# Refining a minibinder against a DUF7674 protein

The surface this binder covers is mostly helical, and belongs to a DUF7674 domain-containing protein from Chitinophagaceae. It combines leucine and tyrosine side chains with charged and polar groups. The binder, a 73-residue minibinder, meets it with two helices.

Target sequence: MITRYEVPVLLKATIPDLQQTCMPAKASLEIYVAMNSFTDLTRHAVEDHNMNLAKRCFTLAEKLYREGDSLVKLLIENCFVYSFSLFMPKDRHEMLIVESMIPASLYNLYVKQVSASGC

Starting binder: NSGKSARELAAEFLERILKKMAPEDEEYLRKFDEKAEASGMSPEEKARRRAEIKEEQKEYARLAVEIFFKANN

A model of the two together, with the target as the first chain:
């Protein structure tokens, strides 16, 4: 199980492109800042059509969701997956391309979030 | 969810997430105790580190609540 205590180090070790140069001293704020930086990097990778980086980010996010403790899972669902609406294209062809990069477990979370907001 | 205020939903969420986090917090402390004992950590240093860990655990619980409110605003 991947614990909340190891997530900031794991993110930086796995995705060197993470640009967080100043981390808060408080551990709870550090994981939140790290998760938001990871989320922003993933969104930029999608927007810039950097397929290799985007797929690496989605693969890591799926691992964190699957193997993470309860706070790690909450962060993936409510920060990382919740952000998908910011980069999901309106064009059907482009949307299918983006969807093809997203692991099924994370895409299912996104669909549930969109469906709940439309009910 | 119909008929429940945002405050009531937040309280229910807080209870559920704290219930899930509690066994994870206990397991982390158990592993800390094992490592401290194996390394010969003094009782005074062990007590300081345990108190720091417990304070961090409270802050993680607060973050979980804040994330929930942010996602459901």
């Amino acid at each position: 199980m991947i614990t909340r205590y190891e997530v900031p180090v794991l993110l930086k070790a796995t995705i060197p492109d993470l640009q967080q140069t100043c981390m808060p001293a408080k551990a709870s704020l550090e994981i939140y800042v790290a998760m938001n930086s990871f989320t922003d990097l993933t969104r930029h990778a999608v927007e810039d059509h950097n397929m290799n980086l985007a797929k690496r980010c989605f693969t890591l996010a799926e691992k964190l969701y699957r193997e993470g403790d309860s706070l790690v899972k909450l962060l993936i669902e409510n920060c990382f997956v919740y952000s998908f609406s910011l980069f999901m294209p309106k064009d059907r062809h482009e949307m299918l391309i983006v969807e093809s990069m997203i692991p099924a477990s994370l895409y299912n979370l996104y669909v549930k979030q969109v469906s709940a907001s439309g009910c | 969810n119909s008929g429940k205020s945002a405050r009531e939903l937040a309280a229910e969420f807080l209870e559920r997430i704290l219930k899930k986090m509690a066994p994870e917090d206990e397991e982390y402390l158990r592993k800390f105790d094992e490592k401290a004992e194996a390394s010969g950590m003094s009782p005074e240093e062990k007590a300081r580190r345990r108190a720091e860990i417990k304070e961090e655990q409270k802050e993680y619980a607060r973050l979980a609540v804040e994330i929930f409110f942010k996602a459901n605003n």

All structures and changes in binding described here come from a model's predictions for each variant, and none is measured. Each variant is built on the best design so far, the incumbent, and its replacements carry forward only if it outperforms that design. Replaced residues are always the binder's, and the partners they touch are the target's.

## The surface around target Tyr5 and Ser28

The first variant combines Glu59Met, Tyr60Met, Leu63Gln and Ala71Pro. Glu59 forms a salt bridge with target Lys26, while Tyr60 nestles among Arg4, Tyr5, Ala27, Ser28, Ile31 and Leu71. Leu63 rests on Ser28 and Tyr32, and Ala71 meets Asn78 and Tyr82. As long as these replacements are included, the binder is predicted to underperform the incumbent. The salt bridge disappears, Met60 no longer reaches Ala27, Ile31 or Leu71, Gln63 lies against Leu29 and Tyr32, and Pro71 loses hold of the target. A flexible methionine probably fills the site less well than a ring, though any of these changes could contribute.

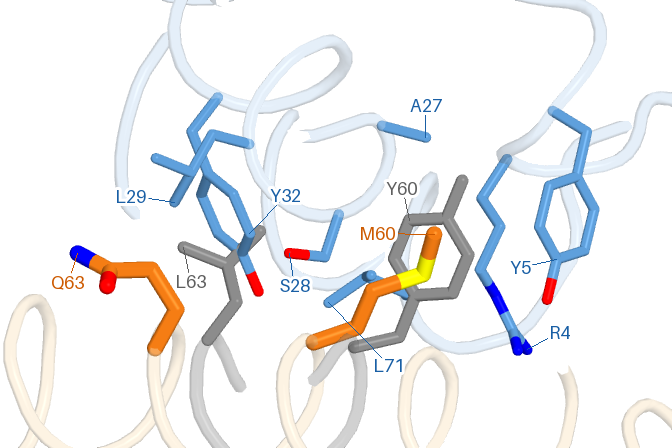
Tyr60Met and Leu63Gln near target Arg4, Tyr5, Ser28 and Tyr32, with old side chains gray, new ones orange and target residues blue. Dashes in these pictures mark polar contacts in a single prediction; a bond that most other predictions lack is treated as absent in the text.

Next come Met21Leu, Tyr28Trp and Gln57Ser. Met21 grazes target Arg4, Ser70 and Leu71. Tyr28 leans on target Tyr5, to which Gln57 hydrogen-bonds. By the model's reckoning, this variant is a far weaker binder than the incumbent. It has no reliable placement, so its contacts cannot be read. A bulkier ring and a shorter polar side chain may together spoil the fit around Tyr5.

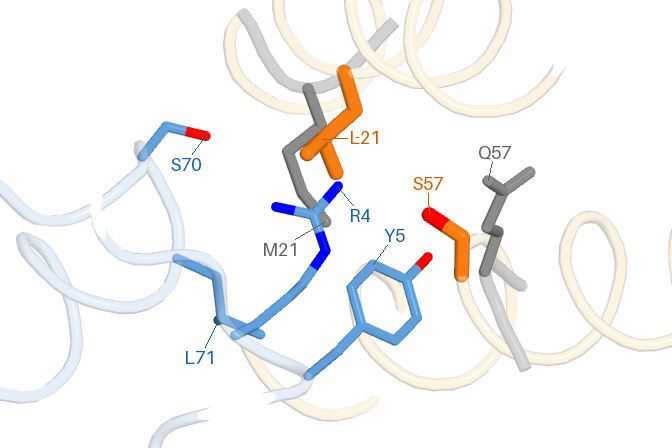
Met21Leu and Gln57Ser, overlaid on the earlier pose, near target Arg4, Tyr5, Ser70 and Leu71.

Ile53Ala, Glu56Ser and Gln57Leu alter a stretch of helix 2. Ile53 brushes target Tyr5, Glu56 lies against Ala27, and Gln57 supplies its hydrogen bond to Tyr5. The combination is predicted to be very unfavorable for binding. The binder shifts: Ala53 makes no lasting contact, Ser56 only skims Ser28, and Leu57 only skims Arg4. Binder Tyr60 also loses Ala27, and binder Lys70 its hydrogen bond to Tyr32. These peripheral residues may collectively help to seat the helix.

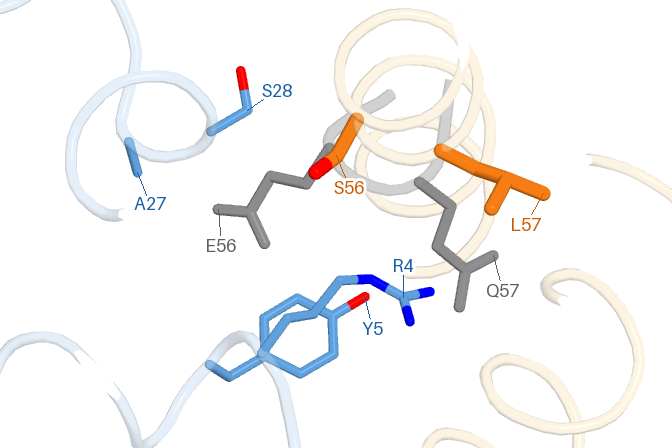
Glu56Ser and Gln57Leu near target Arg4, Tyr5, Ala27 and Ser28.

## The end of helix 2 and the contacts at target Arg4

Another variant carries Glu66Val, Ile67Val and Phe68Tyr. Ile67 sits against target Leu74, Leu75 and Asn78, while its two neighbors make no consistent contact. Against the incumbent, the prediction is stronger binding, and all three replacements carry forward. Val67 keeps those partners and adds Tyr32, Tyr68 brushes Asn78, and Val66 stays clear of the target. Elsewhere, binder Lys20 gains contact with Ser70, Ala64 with Leu74 and Ala71 with Tyr82, although Gln57 and Lys70 lose their hydrogen bonds. The smaller valine may let the helix settle closer, but its contribution is not isolated.

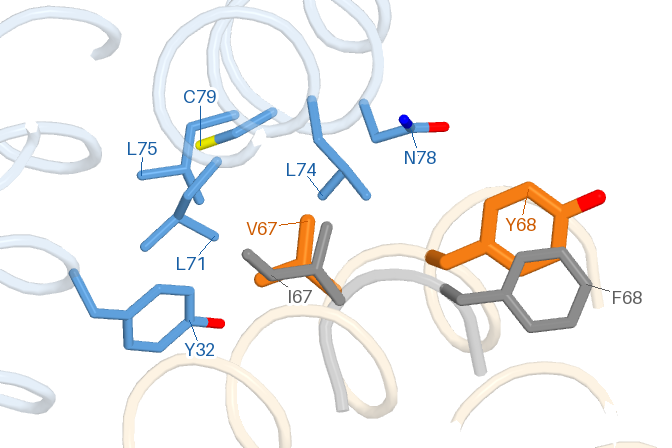
Ile67Val and Phe68Tyr near target Tyr32, Leu74, Leu75 and Asn78.

Glu24Lys, Glu56Asp, Tyr60Arg and Leu63Phe span both helices. Glu24 forms a salt bridge with target Arg4 and hydrogen-bonds to the side chain and backbone of Ser70, despite lying near the like-charged Asp69. Glu56 touches Ala27, Tyr60 fills its broad site, and Leu63 rests on Tyr32. Under these replacements, the modelled interface becomes much weaker. The model cannot settle on a pose. Bringing two positive side chains toward Arg4 is a plausible cause.

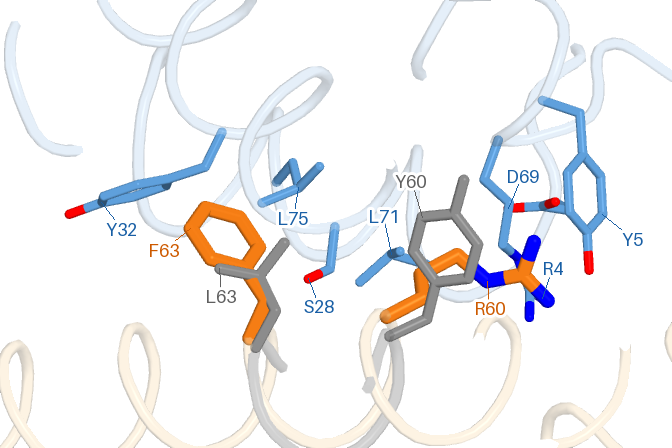
Tyr60Arg and Leu63Phe, overlaid on the earlier pose, near target Arg4, Tyr5, Tyr32 and Leu71.

Asp25Asn, Glu56Tyr and Val67Ala follow. Asp25 also forms a salt bridge with target Arg4, Glu56 borders Ala27, and Val67 fits among Tyr32, Leu74, Leu75 and Asn78. In the prediction, the set appears to impair binding severely, leaving the binder's position uncertain. Asparagine removes a charge and alanine removes hydrophobic bulk, so both ends of the interface may loosen at once.

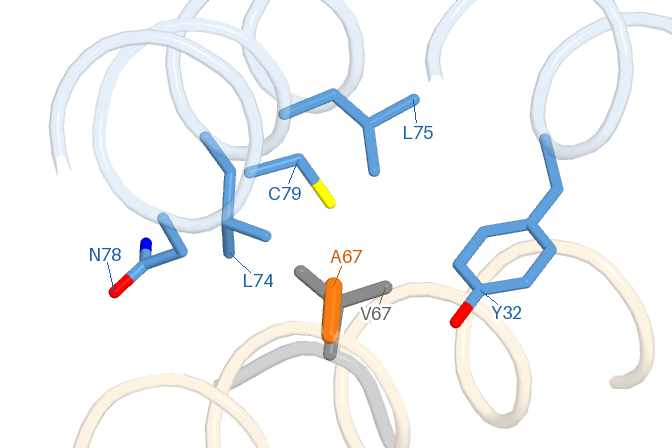
Val67Ala near target Tyr32, Leu74, Leu75 and Asn78.

The next variant has Glu24Asp, Glu56Lys, Ala71Asp and Asn72Lys. Glu24 links target Arg4 and Ser70, Glu56 touches Ala27, Ala71 meets Asn78 and Tyr82, and Asn72 hydrogen-bonds to Asn78. With these included, the binder is expected to fall far behind the incumbent. Asp24 keeps the salt bridge and hydrogen bonds, and Asp71 keeps its neighbors, but neither lysine holds on to the target. Binder Phe13 also loses Leu74, and Glu59 its salt bridge to Lys26. Keeping an acid at position 24 is evidently not enough, and crowding a charge against Tyr82 may carry its own cost.

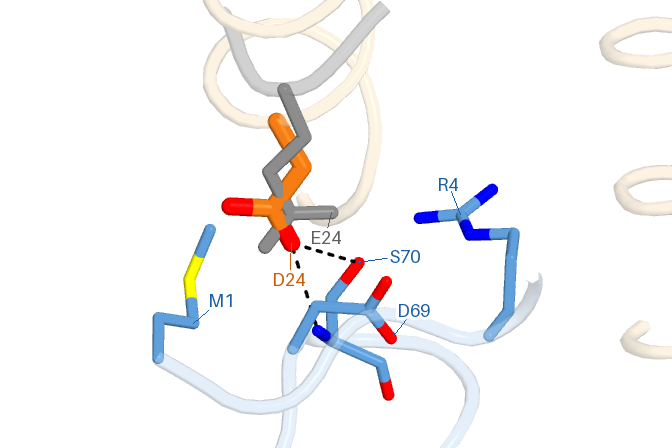
Glu24Asp near target Met1, Arg4, Asp69 and Ser70.

Asp25Asn returns with Glu56Ala and Tyr60Arg. Asp25 pairs with target Arg4, Glu56 touches Ala27, and the ring of Tyr60 reaches from Arg4 to Leu71. The model rates this variant a much weaker binder than the incumbent and finds no dependable pose. Removing an acid beside Arg4 while adding an arginine probably turns local attraction toward repulsion, on top of losing the ring.

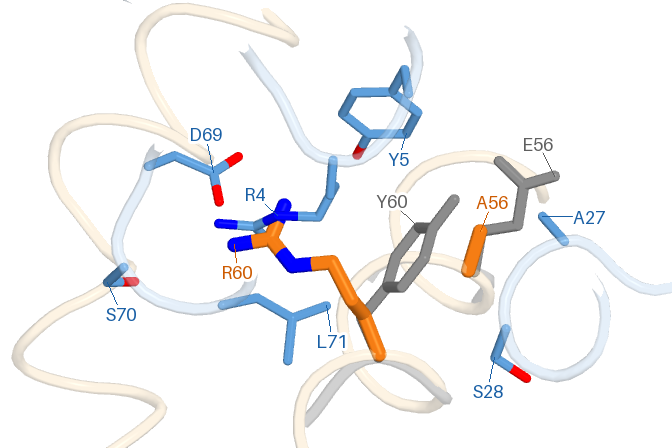
Tyr60Arg and Glu56Ala, overlaid on the earlier pose, near target Arg4, Tyr5, Ala27 and Ser28.

Glu24Leu, Ala64Met and Lys70Asn are tried together. Glu24 holds target Arg4 and Ser70, Ala64 lies against Leu74, and Lys70 lightly touches Tyr32 and Tyr82. The trio is computed to be strongly unfavorable for binding, with no clear docking arrangement. Leucine can make none of the glutamate's polar bonds, and methionine may be too large for the space alanine occupies.

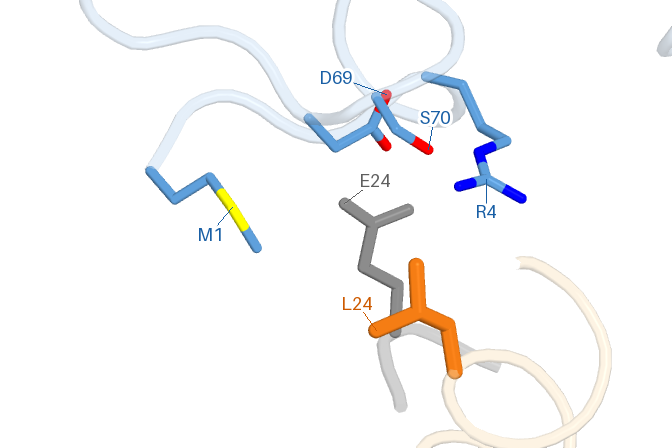
Glu24Leu, overlaid on the earlier pose, near target Met1, Arg4, Asp69 and Ser70.

## The helix flanks and the patch at target Leu74

Ala11Leu, Pro23Ala, Ala61Thr and Arg62Glu replace residues that have no steady contact with the target. Compared with the incumbent, predicted binding is stronger, and this variant takes its place with all four replacements. The new side chains make no steady contact either. However, binder Ile17 now meets Leu74, Met21 meets Leu71, and Leu63 regains Ser28. Meanwhile Phe13 and Ala64 ease away from Leu74, and Lys20 from Ser70. These exchanges do not clearly explain the gain. It may come indirectly, from how the binder's own helices fold and fit together.

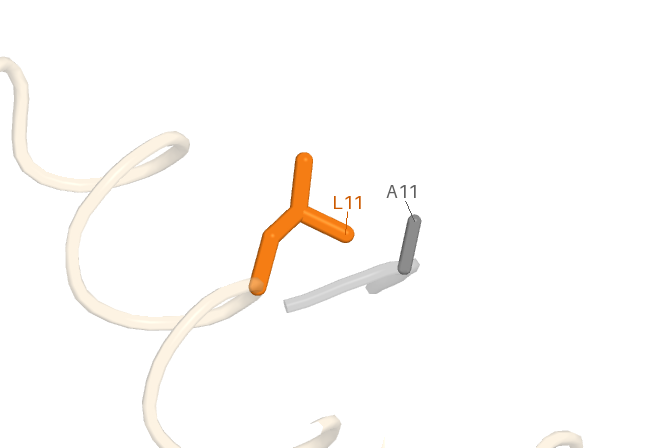
Ala11Leu, with the old binder overlaid on the new pose and no target residue near enough to draw.

Glu24Gln, Tyr28Gly and Tyr60Asn come next. Glu24 bonds to target Arg4 and Ser70, and both tyrosines touch target Tyr5, with Tyr60 also covering the surface around Ile31 and Leu71. Under these replacements, the interface is expected to become far weaker. No trustworthy pose emerges. Losing two rings and a charge probably leaves too little to anchor the binder, and glycine may also destabilize helix 1.

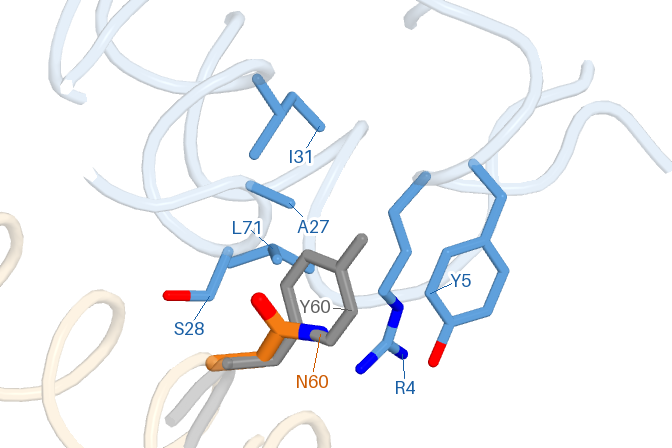
Tyr60Asn near target Arg4, Tyr5, Ala27, Ser28, Ile31 and Leu71.

Asp25Asn is now joined by Ala64Ile and Tyr68Phe. Asp25 pairs with target Arg4, Ala64 just reaches Leu71 and Leu74, and Tyr68 rests on Leu74 in this incumbent. The combination appears to reduce predicted binding sharply. Asn25 keeps a hydrogen bond to Arg4 in place of the salt bridge, and Ile64 presses on both leucines. Phe68 loses its contact, as do Ile17 with Leu74 and Ala71 with Tyr82. The larger residue at 64 may prop the surfaces apart, although the missing charge could matter as much.

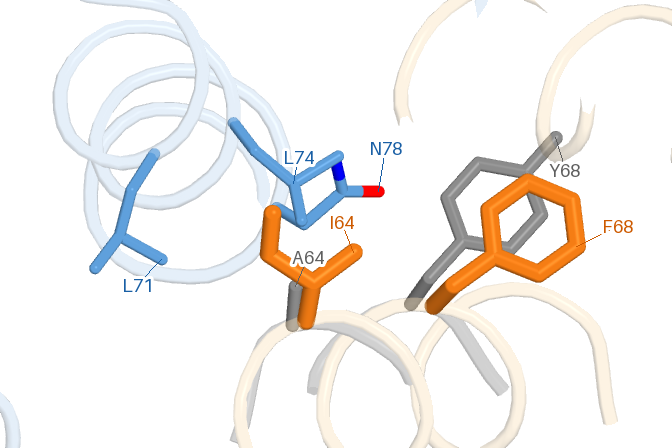
Ala64Ile and Tyr68Phe near target Leu71, Leu74 and Asn78.

Ile17Phe, Glu24Gln and Asn72Trp touch opposite ends of the site. Ile17 lies on target Leu74, Glu24 bridges to Arg4 and Ser70, and Asn72 hydrogen-bonds to Asn78. As long as these are present, the binder is predicted to trail the incumbent by a wide margin. Phe17 spreads over Ser70, Leu71 and Leu74, while binder Met21 loses Leu71. Gln24 hydrogen-bonds to Arg4 and Ser70 without a salt bridge, and Trp72 finds no stable partner. The extra hydrophobic contact seemingly fails to repay the lost polar interactions.

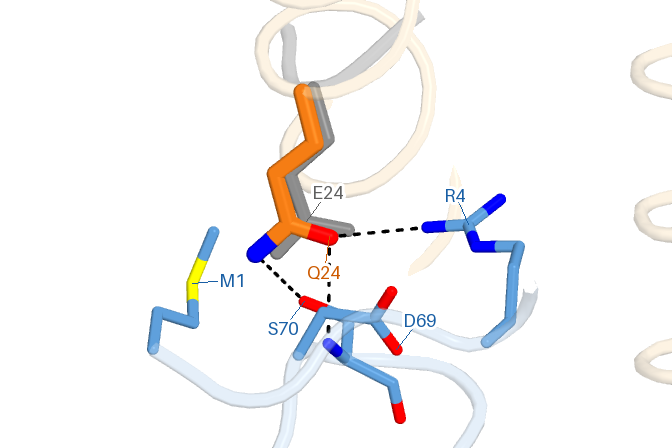
Glu24Gln near target Met1, Arg4, Asp69 and Ser70.

## Binder Glu24 and Leu63

Glu24Gln is also combined with Tyr60Glu and Leu63Val. Glu24 pairs with target Arg4, Tyr60 occupies its wide site, and Leu63 covers Ser28 and Tyr32. By the model's estimate, this is a far weaker binder than the incumbent. Gln24 keeps its bonds to Ser70, and Glu60 takes up a salt bridge with Arg4. Yet Glu60 abandons Tyr5, Ala27, Ile31 and Leu71, and Val63 retains only Tyr32. A relocated salt bridge probably cannot substitute for the surface that the ring buries.

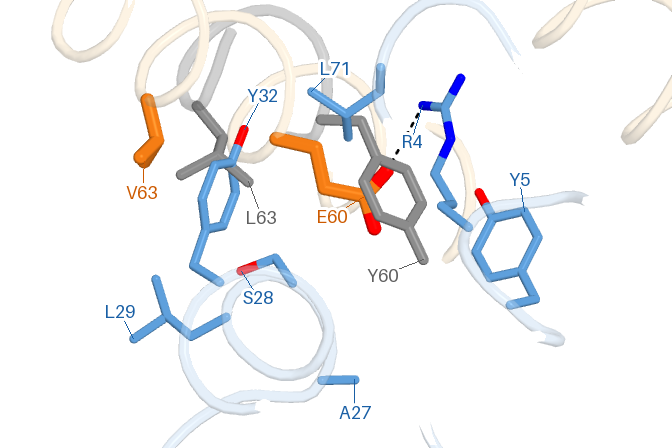
Tyr60Glu and Leu63Val near target Arg4, Tyr5, Ser28, Tyr32 and Leu71.

Glu24Ser arrives with Gln57Glu and Leu63Met. Glu24 engages target Arg4 and Ser70, Gln57 now only grazes Tyr5, and Leu63 sits on Ser28 and Tyr32. The set is predicted to be highly unfavorable for binding, and the model cannot place the binder with confidence. Serine lacks both the reach and the charge of glutamate, making it a likely contributor.

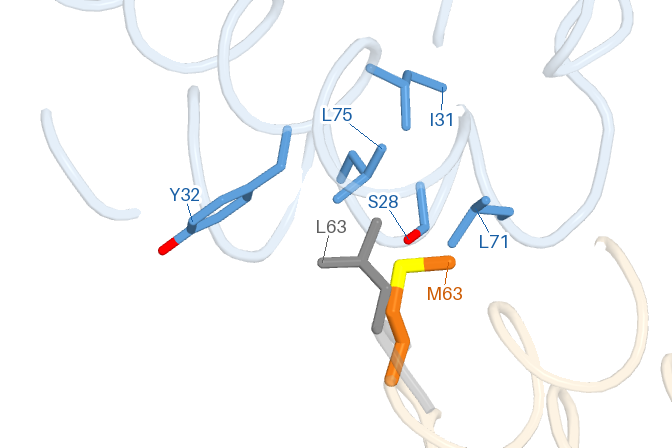
Leu63Met, overlaid on the earlier pose, near target Ser28, Ile31, Tyr32, Leu71 and Leu75.

Another variant combines Ile17Pro, Glu24Pro, Leu63Met and Val67Ile. Ile17 touches target Leu74, Glu24 holds Arg4 and Ser70, and Leu63 meets Ser28 and Tyr32. Val67 sits among Tyr32, Leu74, Leu75, Asn78 and Cys79. Versus the incumbent, computed binding is much weaker, and the pose is unresolved. Proline lacks the backbone hydrogen that a helix uses for bonding, so two of them probably distort helix 1. The result says little about Ile67, which the starting design accommodates.

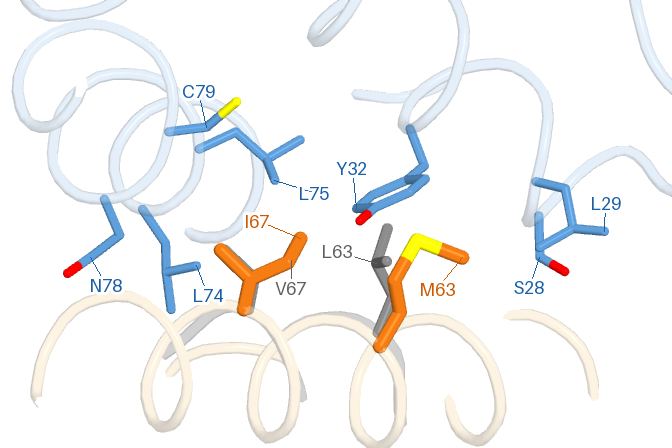
Val67Ile and Leu63Met near target Ser28, Tyr32, Leu74, Leu75 and Asn78.

Glu24Lys, Asp25Asn, Glu59Leu and Leu63Ile alter both helices. Glu24 and Asp25 form salt bridges with target Arg4, Glu59 lies against Lys26, and Leu63 touches Ser28 and Tyr32. Under these replacements, the predicted interface becomes drastically weaker, with no convincing bound arrangement. Arg4 loses both acidic partners and faces a lysine instead, which probably outweighs any attraction between that lysine and target Asp69.

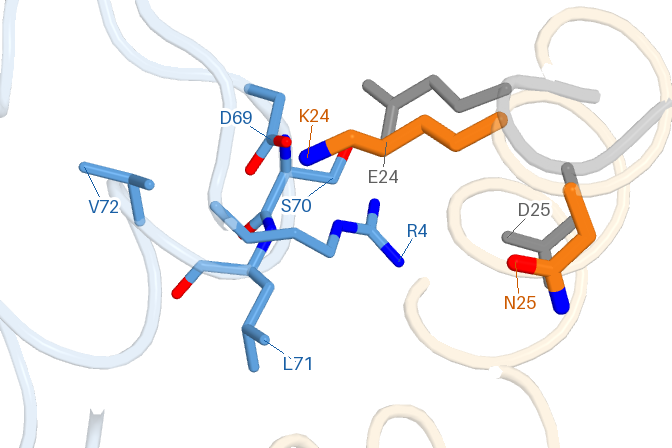
Glu24Lys and Asp25Asn, overlaid on the earlier pose, near target Arg4, Asp69 and Ser70.

## The interface as a whole

The best design carries Glu66Val, Ile67Val and Phe68Tyr together with Ala11Leu, Pro23Ala, Ala61Thr and Arg62Glu. It is predicted to bind better than the starting design, and its interface is modelled with confidence.

Final binder: NSGKSARELALEFLERILKKMAAEDEEYLRKFDEKAEASGMSPEEKARRRAEIKEEQKEYTELAVVVYFKANN

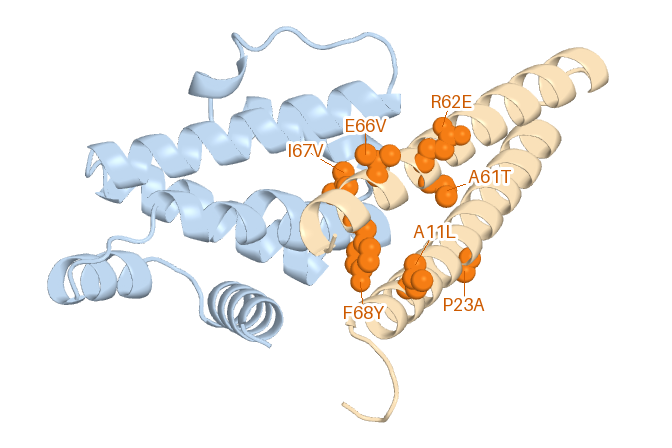
The whole final complex, with the target pale blue, the binder pale orange and side chains that differ from the start as orange spheres.

Because every variant changes several residues, preferences at individual positions remain inferences. The predictions favor two acids, binder Glu24 and Asp25, facing target Arg4, with Glu24 also hydrogen-bonding to Ser70. They favor a large aromatic side chain at binder position 60, where tyrosine spans target Arg4, Tyr5, Ala27, Ser28, Ile31 and Leu71, supported by binder Tyr28 against Tyr5.

Along helix 2, the favored arrangement has Leu63 on target Ser28 and Tyr32, a small Ala64, and a compact hydrophobic Val67 beside Leu74 and Leu75. Binder Ala71 lies against target Asn78 and Tyr82, and Asn72 hydrogen-bonds to Asn78. Binder Ile17, Met21 and Tyr68 cover the patch formed by target Leu71 and Leu74.

The predictions argue against neutralizing or reversing the charges near target Arg4, giving up the ring at binder position 60, enlarging position 64, or putting proline into the contacting helices. They leave the most room for change at the margins of the interface and away from it.